Mutating a minibinder against a Spongiibacteraceae STAS domain protein

The target is a STAS domain-containing protein from Spongiibacteraceae.

Target sequence: MIRYAETDNTLVLHFGNEVRYTQCGPLSTLLDNVFSRGKIKNVLIDLTDATSIDSTGLGLLAKINNYIEANFQHKTAIFSTNPDITRTLDTAGFSDIFIILKQKPQLAIQESELPENIGTDRETAEMILNAHRDLAALNEQNWQEFRGVVSALEKELHRK

Starting binder sequence: MKKSFIREFLEQILKQILEDVSSDKIKLMLNRVRSREELYNFVKSYADKDVSEEYIEFILSLWESLQ

Here is the predicted structure of the unmutated complex.
């Protein structure tokens, strides 16, 4: 389950145990709405309860970085206390673009739950494709790793 | 006069990691600091030796987002 809070131009995201593509559609929609209409200046990403995150989830984190980097001079922070999650972030090249903290300061804020999977199959596939494009664009290693997935997803969407 | 969420969060973080620094002194310093370097020096002067450079970078980034 993904939870969020928006306060004073800050978006706080709290990821539950498993971050799967079925939760990523609603998150992508939230990000589009908040970034396009609100005056968000900072995003805090809490992965301390996460036990797994797939490449679609990583792509949505890349989407957040793209927004902050395009508009501001600071980096987004990720809290990650599970070494397996931290290693996944490092492998994706996130340590170069995020501030990754292995401890979390006390954060008292009222969070709301994101609804699960409300999009059509095509909308979900488009979101998955765009997330992988964002992940692939972060660096050369990611491009090499994900270019085949991006190409396959593009062909699938054109056939439909 | 009203404090933002990020300002209150930053004050709480500094209270947790700085040795022998009152909440009033933290507020006063945050009101007076004019640069990333000034804040870095303040934190390094009072922080527990175990505070990582990454955590200090986070503090600086929070402060920058207030500017």
């Amino acid at each position: 389950m993904i939870r969020y809070a928006e306060t004073d131009n800050t978006l706080v995201l709290h990821f539950g145990n498993e971050v799967r593509y079925t939760q990523c559609g609603p998150l992508s929609t939230l990000l589009d709405n908040v970034f396009s209409r609100g005056k968000i200046k900072n995003v805090l990403i809490d992965l301390t309860d996460a036990t797994s995150i797939d490449s679609t989830g990583l792509g949505l984190l890349a989407k957040i970085n793209n927004y902050i980097e395009a508009n501001f001079q600071h980096k987004t922070a990720i809290f990650s206390t599970n070494p397996d999650i931290t290693r996944t972030l490092d492998t994706a090249g996130f340590s170069d673009i995020f501030i990754i903290l292995k401890q979390k300061p006390q954060l008292a804020i009222q969070e709301s739950e994101l609804p699960e999977n409300i999009g059509t199959d095509r909308e979900t596939a488009e979101m998955i494709l765009n997330a992988h494009r964002d992940l692939a664009a972060l660096n050369e290693q990611n491009w090499q790793e994900f270019r085949g997935v991006v190409s396959a997803l593009e062909k699938e969407l054109h056939r439909k | 006069m009203k404090k933002s969420f990020i300002r209150e969060f930053l004050e709480q973080i500094l209270k947790q990691i700085l040795e022998d620094v009152s909440s009033d002194k933290i507020k006063l310093m945050l009101n007076r600091v004019r640069s990333r370097e000034e804040l870095y020096n303040f934190v390094k002067s009072y922080a527990d030796k175990d505070v990582s450079e990454e955590y200090i970078e986070f503090i600086l980034s929070l402060w920058e987002s207030l500017q």

All structures and effects described here are computational predictions, and none has been confirmed by experiment.

Trial 1. F58Y+E64D changes two residues in the binder's fourth helix. Phe58 lies against the target's Leu44, Ala77, Phe79 and Leu101, while Glu64 only grazes its His74. The predicted affinity trails far behind that of the starting binder, which remains the working design. The variant cannot be placed reliably on the target. I suspect the tyrosine hydroxyl, which is costly to bury among nonpolar strand residues, but the two mutations are not separated.

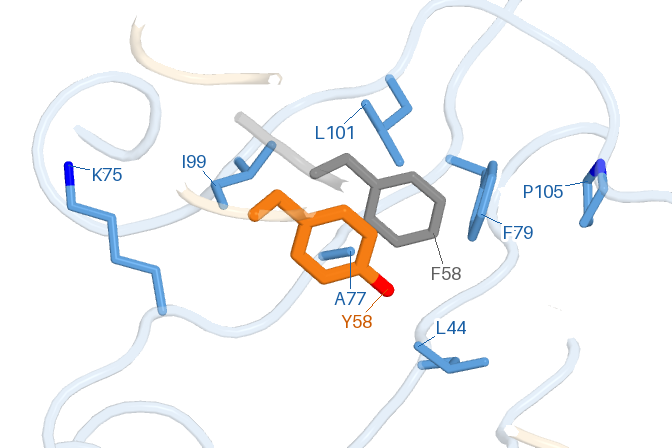
F58Y near target Leu44, Ala77, Phe79 and Leu101, with the old side chain in gray, the new one in orange and target residues in blue. Throughout, dashed lines are the polar contacts of just the one model drawn; only those that persist from model to model count as bonds in the text.

Trial 2. Y55K+S65M also falls in helix 4, where Tyr55 rests on the target's Leu101 and Pro105, and Ser65 meets its Asn42. With the pair in place, predicted binding falls sharply, and no dependable binding mode emerges. Either a charge on a hydrophobic surface or extra bulk beside the asparagine could be responsible.

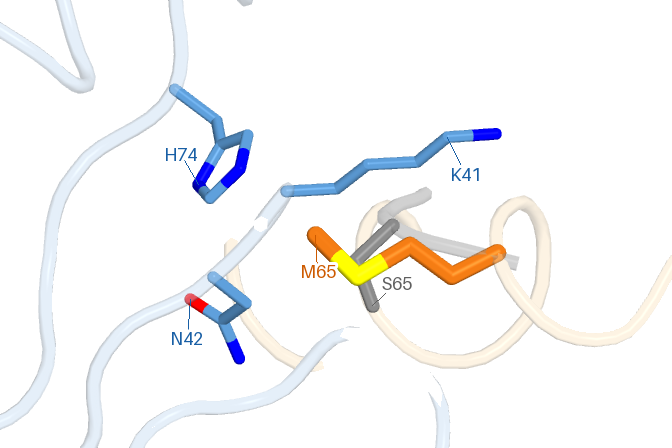
S65M with target Lys41, Asn42 and His74.

Trial 3. S4N+I6N alters the start of the binder, where Ser4 in a loop brushes the target's Asp8 and Ile6 in helix 1 brushes its Thr10. The binder bearing both is predicted to underperform the working design. Asn4 stays marginal, but Asn6 hydrogen-bonds to Thr10. The binder's Phe5 and Phe58 also gain hydrophobic neighbors, while its Tyr55 leaves target Pro105. These contacts do not readily explain the loss, though asparagine is a poorer helix former than isoleucine.

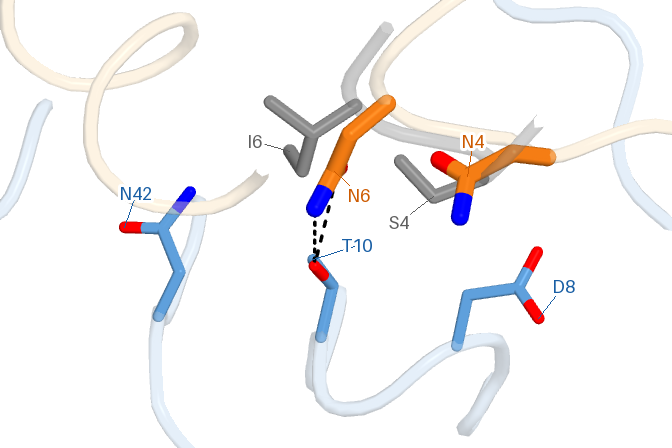
S4N and I6N with target Asp8, Thr10 and Asn42.

Trial 4. F5R+F58I replaces two phenylalanines. The binder's Phe5 lies on the target's Leu107 and Ile109 and makes a backbone hydrogen bond with its Asp8, while Phe58 covers the nonpolar strand patch. With these mutations introduced, modelled affinity drops steeply, and the complex has no trustworthy arrangement. Arginine brings charge to a greasy site and isoleucine covers less surface than a ring, so either may do the damage.

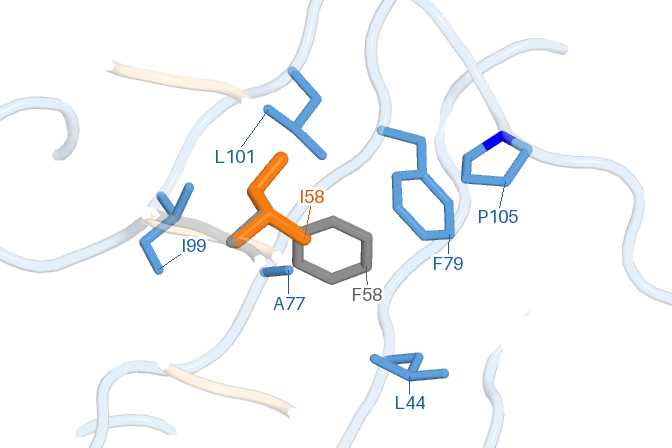
F58I, with the variant laid onto the earlier design's pose, near target Leu44, Ala77, Phe79 and Leu101.

Trial 5. F9N changes a helix 1 residue that sits against Pro105 and Leu107 in a loop of the target. In the presence of F9N, predicted binding appears greatly diminished, and the binder finds no convincing position. This single mutation suggests that position 9 needs a nonpolar side chain, since a small amide would neither cover those residues nor find a hydrogen-bonding partner in their side chains.

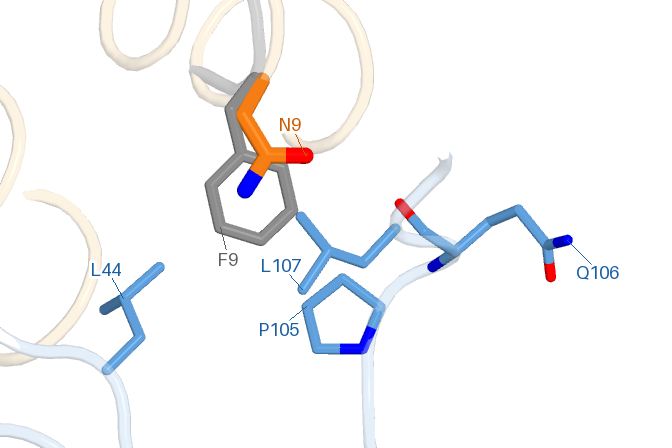
F9N, with the variant laid onto the earlier design's pose, near target Leu44, Pro105 and Leu107.

Trial 6. Y55V+E57Q shrinks the binder's Tyr55, which touches target Leu101 and Pro105, and neutralizes its Glu57, which leans on target Ile99. The computed affinity trails that of the working design. Gln57 keeps the Ile99 contact, but Val55 hardly reaches Leu101, and the binder's Phe9 and Ile13 both lose Pro105. The lost packing points toward the smaller residue at 55, although neither mutation is tested alone.

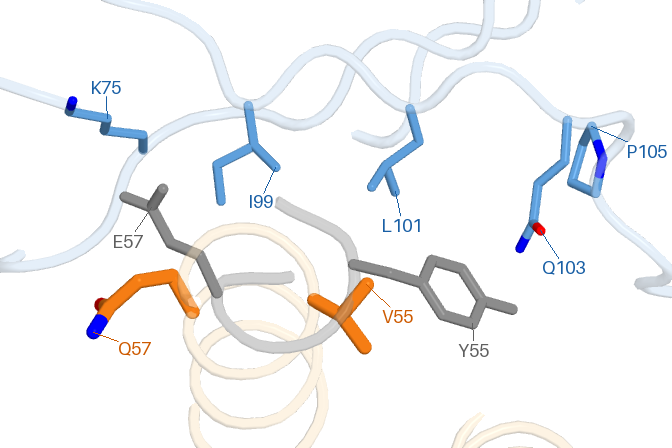
Y55V and E57Q near target Ile99, Leu101 and Pro105.

Trial 7. F9L+F58Y changes the binder's ring on target Pro105 and Leu107 together with its ring on the strand patch around Leu44. With both in place, predicted binding falls a long way, again without a credible docked structure. The Tyr58 shared with trial 1 makes the hydroxyl more suspect, but leaves the effect of Leu9 open.

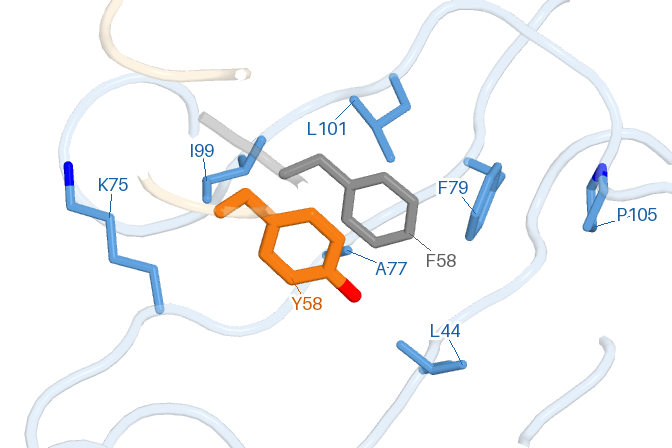
F58Y near target Leu44, Ala77, Phe79 and Leu101.

Trial 8. Y55K+F58Y combines two substitutions already seen, at aromatic residues that together cover the target's Leu44, Ala77, Phe79, Leu101 and Pro105. This binder is predicted to underperform the working design. It does dock, in a shifted position, with Tyr58 on the target's Ala77 and Ile99 and Lys55 just skimming Ile99, Ile100 and Leu101. The binder's Phe5 picks up target Val12 and Leu44, and its Phe9 picks up Phe79, while Ile13 and Glu57 lose their partners. Tyrosine can apparently be accommodated at 58, but with less of the patch beneath it. Why this pair suffers less than the earlier combinations is unclear.

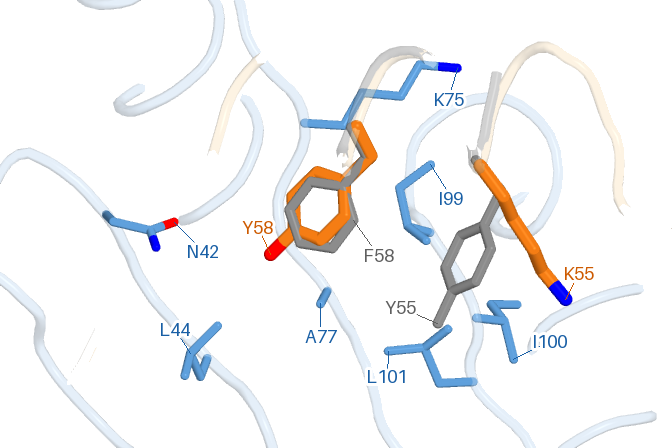
Y55K and F58Y, with the old binder laid onto the new pose, near target Ala77, Ile99, Ile100 and Leu101.

Trial 9. F9L alone replaces the binder's ring against target Pro105 and Leu107. With it introduced, predicted affinity rises, and this variant becomes the working design. Leu9 keeps both contacts. The binder's Phe5 gains target Val12 and its Gln12 hydrogen-bonds to the backbone of target Gln106, although Tyr55 loses Pro105. Leucine preserves the hydrophobicity that asparagine lacked, and its smaller size may let helix 1 settle more snugly. The result also points to Tyr58 as the trouble in trial 7.

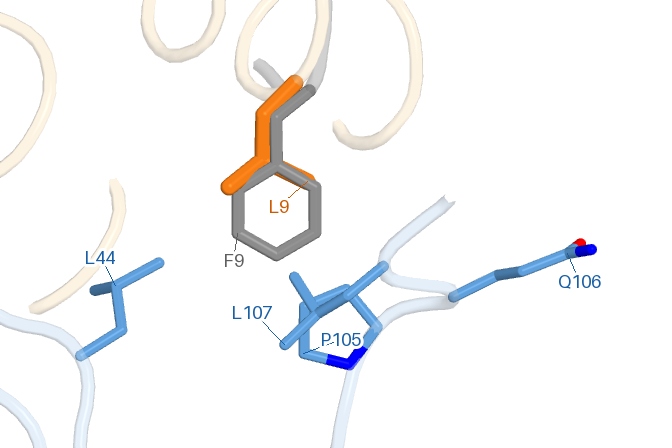
F9L with target Leu44, Pro105, Gln106 and Leu107.

Trial 10. S4V changes the binder's loop serine, which has only a glancing contact with target Asp8. In its presence, modelled binding appears diminished. Val4 has no consistent partner, and the binder adopts a different pose. So small a contact hardly explains this, but serine often caps the start of a helix, which valine's side chain cannot do.

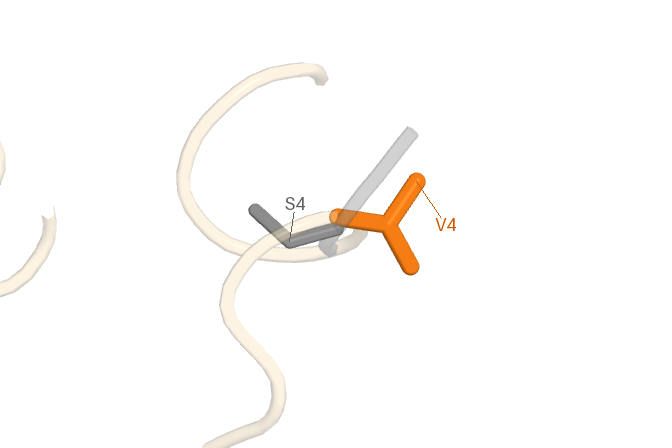
S4V, with the old binder laid onto the new pose and no target residue close enough to be drawn.

Trial 11. I6L moves a side-chain branch in helix 1, where Ile6 now sits against the target's Thr10 and Asn42. The predicted affinity conferred by I6L falls far short of the working design's. Leu6 keeps Thr10 but exchanges Asn42 for Asp8. Isoleucine's shape may fit this edge better, though the contact change is modest for so large a loss.

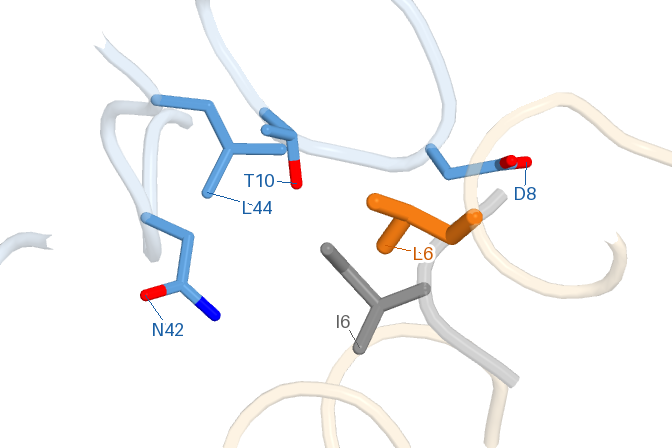
I6L with target Asp8, Thr10, Asn42 and Leu44.

Trial 12. I6L+E54D pairs that same change beside target Thr10 and Asn42 with a shortening of the binder's Glu54, which lightly touches target Ile99, Ile100 and Leu101. With both in place, predicted binding falls, though less than with I6L alone. Leu6 again meets Asp8 and Thr10, while Asp54 forms a salt bridge with the target's Lys75. The binder shifts: its Phe5, Leu9 and Tyr55 gain target Leu107, Phe79 and Ile99, respectively, but Leu9 and Ile13 leave Pro105, and Phe5 loses its backbone bond to Asp8. E54D seems to soften the loss, plausibly by giving the carboxylate a positive partner.

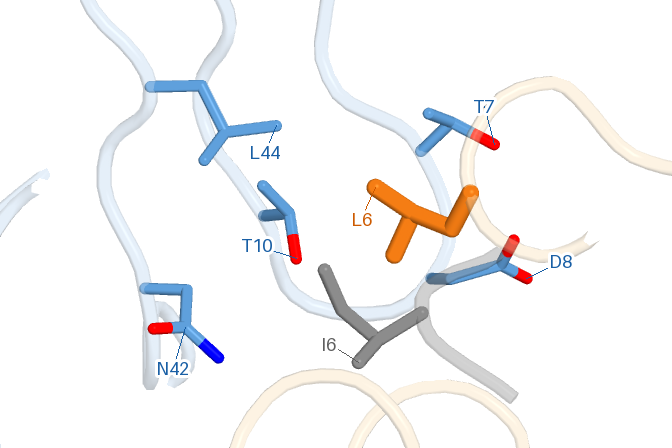
I6L with target Thr7, Asp8, Thr10 and Asn42.

Trial 13. Q16W+E54D changes the binder's Gln16, a helix 1 residue with no persistent target contact, and Glu54, at the fringe of target Ile99 to Leu101. The binder bearing both is predicted to outperform the working design and takes its place, with Leu9 retained. Trp16 spreads across the target's Phe79, Gln103, Lys104 and Pro105, and Asp54 again pairs with Lys75. The binder shifts much as in trial 12, suggesting that the movement follows Asp54. The broad indole may compensate by covering Pro105 as the binder's Leu9 and Ile13 leave it. Neither mutation is tried singly, so the gain belongs to the pair.

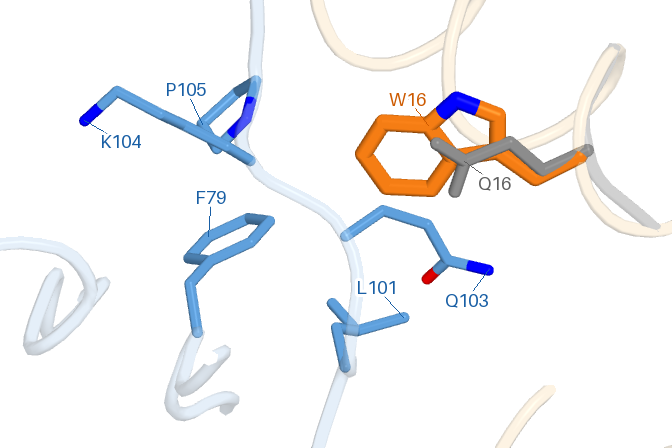
Q16W, with the old binder laid onto the new pose, near target Phe79, Gln103, Lys104 and Pro105.

Trial 14. S65M enlarges a helix 4 serine that now only grazes the target's Asp8 and Thr10. With it introduced, computed affinity drops sharply. Met65 reaches target Lys41, and the binder's Phe5 and Leu9 gain Thr10 and Leu44, respectively. However, its Ser4 loses a hydrogen bond to Asp8, and Ile6 loses both Asp8 and Thr10. The longer side chain probably unsettles the neighboring start of helix 1.

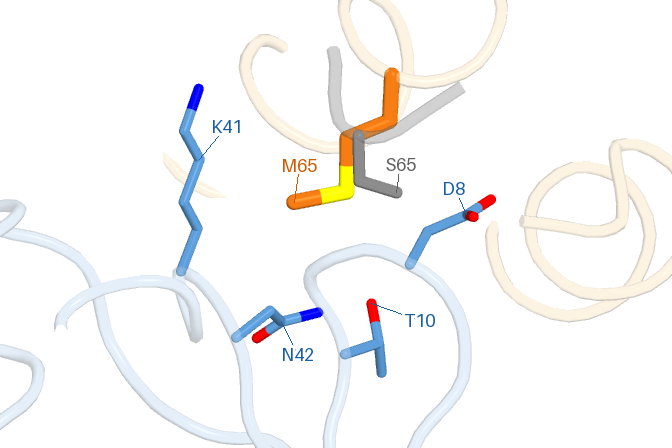
S65M with target Asp8, Thr10, Lys41 and Asn42.

Trial 15. K3Y+S65M changes the binder's Lys3, a loop residue with no lasting target contact, along with the serine near target Asp8 and Thr10. In their presence, predicted binding appears diminished, though less than with S65M alone. Tyr3 finds no partner, Met65 lies on target Asn42, and the same Ser4 and Ile6 contacts disappear. The binder's Phe5 regains its backbone bond to Asp8 and adds Thr10 and Leu44. That may cushion the loss, but how Tyr3 would bring it about is not evident.

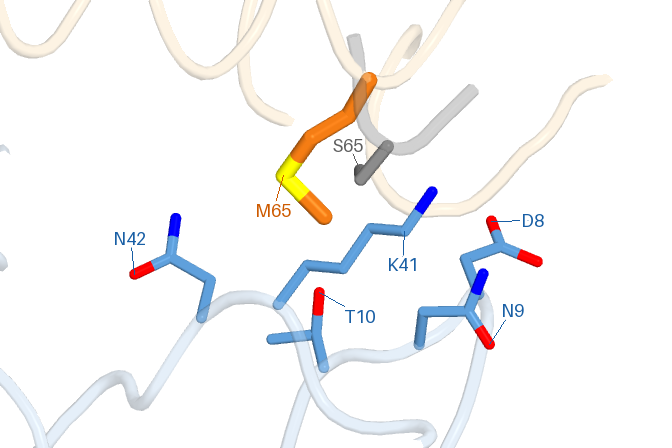
S65M with target Asp8, Thr10, Lys41 and Asn42.

Trial 16. S61N replaces a helix 4 serine that hydrogen-bonds to the target's Asn42 and rests against its His74. The predicted affinity lags far behind that of the working design. Asn61 keeps His74 but loses the hydrogen bond, and the binder's Phe58 loses target Thr76 and Ile99. The larger amide likely fits poorly here and disturbs the ring one turn away.

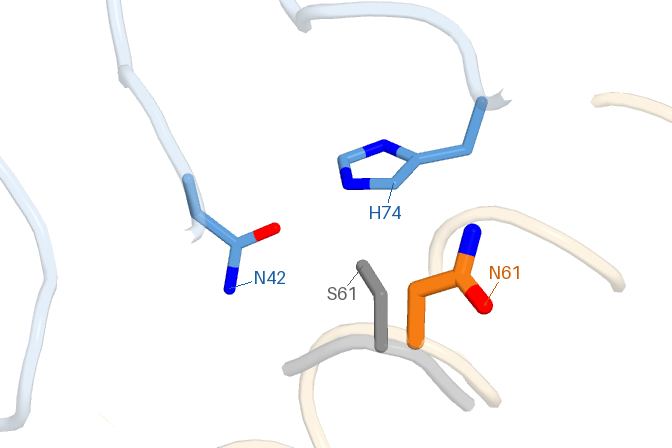
S61N with target Asn42 and His74.

Trial 17. I6L is tried on the current working design, where Ile6 contacts the target's Asp8 and Thr10. With it in place, predicted binding falls. Leu6 keeps both contacts and adds a backbone hydrogen bond to Asp8. The binder's Phe5 also bonds to Asp8 and gains Leu44, and its Ser61 bonds to target His74. The contacts do not explain the loss, but leucine has now fared worse than isoleucine in each background tried.

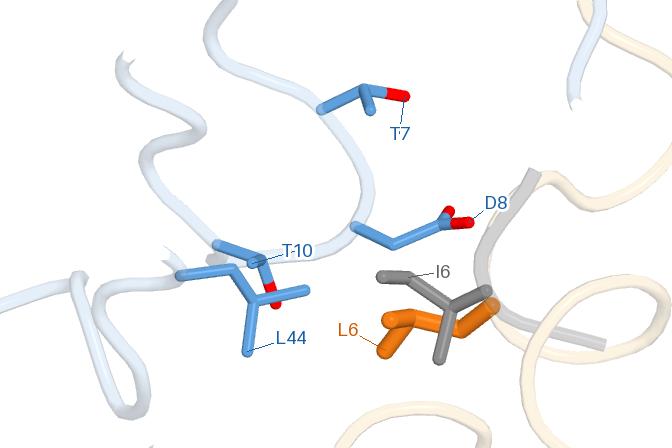
I6L with target Thr7, Asp8, Thr10 and Leu44.

The best design overall comes from trial 13 and carries F9L+Q16W+E54D. Its interface is modelled with confidence, and it is predicted to bind far better than the starting binder.

Final binder sequence: MKKSFIRELLEQILKWILEDVSSDKIKLMLNRVRSREELYNFVKSYADKDVSEDYIEFILSLWESLQ

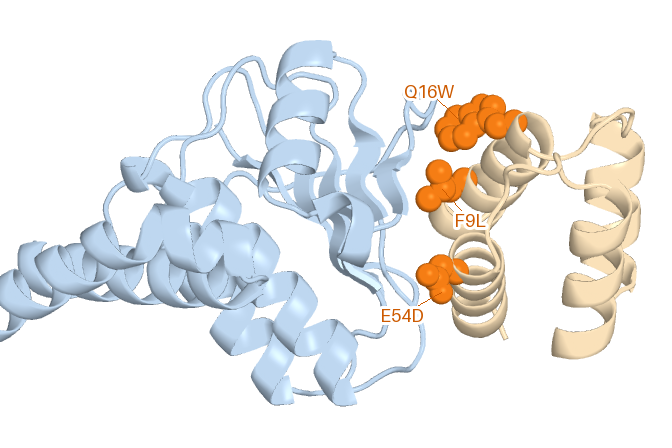
The final complex, with the target in pale blue, the binder in pale orange and the side chains that differ from the start as orange spheres.

The predictions favor a binder that covers the target's nonpolar strands and adjoining loop with hydrophobic side chains from helices 1 and 4. Phe58 sits on the target's Leu44, Thr76, Ala77 and Ile99, Tyr55 on its Ile99 and Leu101, and Phe5 on its Thr7, Val12, Leu107 and Ile109. Every variant that replaces one of these rings fares worse, though each carries two mutations. At binder position 9, against target Phe79 and Leu107, leucine is preferred to phenylalanine, and asparagine is strongly disfavored. A broad ring at 16, over the target's Phe79 and Gln103 to Pro105, is favored together with a short acid at 54 that pairs with its Lys75.

Around this core, the models favor small, well-placed polar groups: the binder's Ser4 bonding to target Asp8, Ser61 to target Asn42, and Gln12 to the backbone of target Gln106. They also favor keeping isoleucine at 6 and serine at 65. They argue against polar or charged groups on the hydrophobic patch, valine at 4 and added bulk at 61 or 65, and they show that extra contacts alone need not mean stronger predicted binding.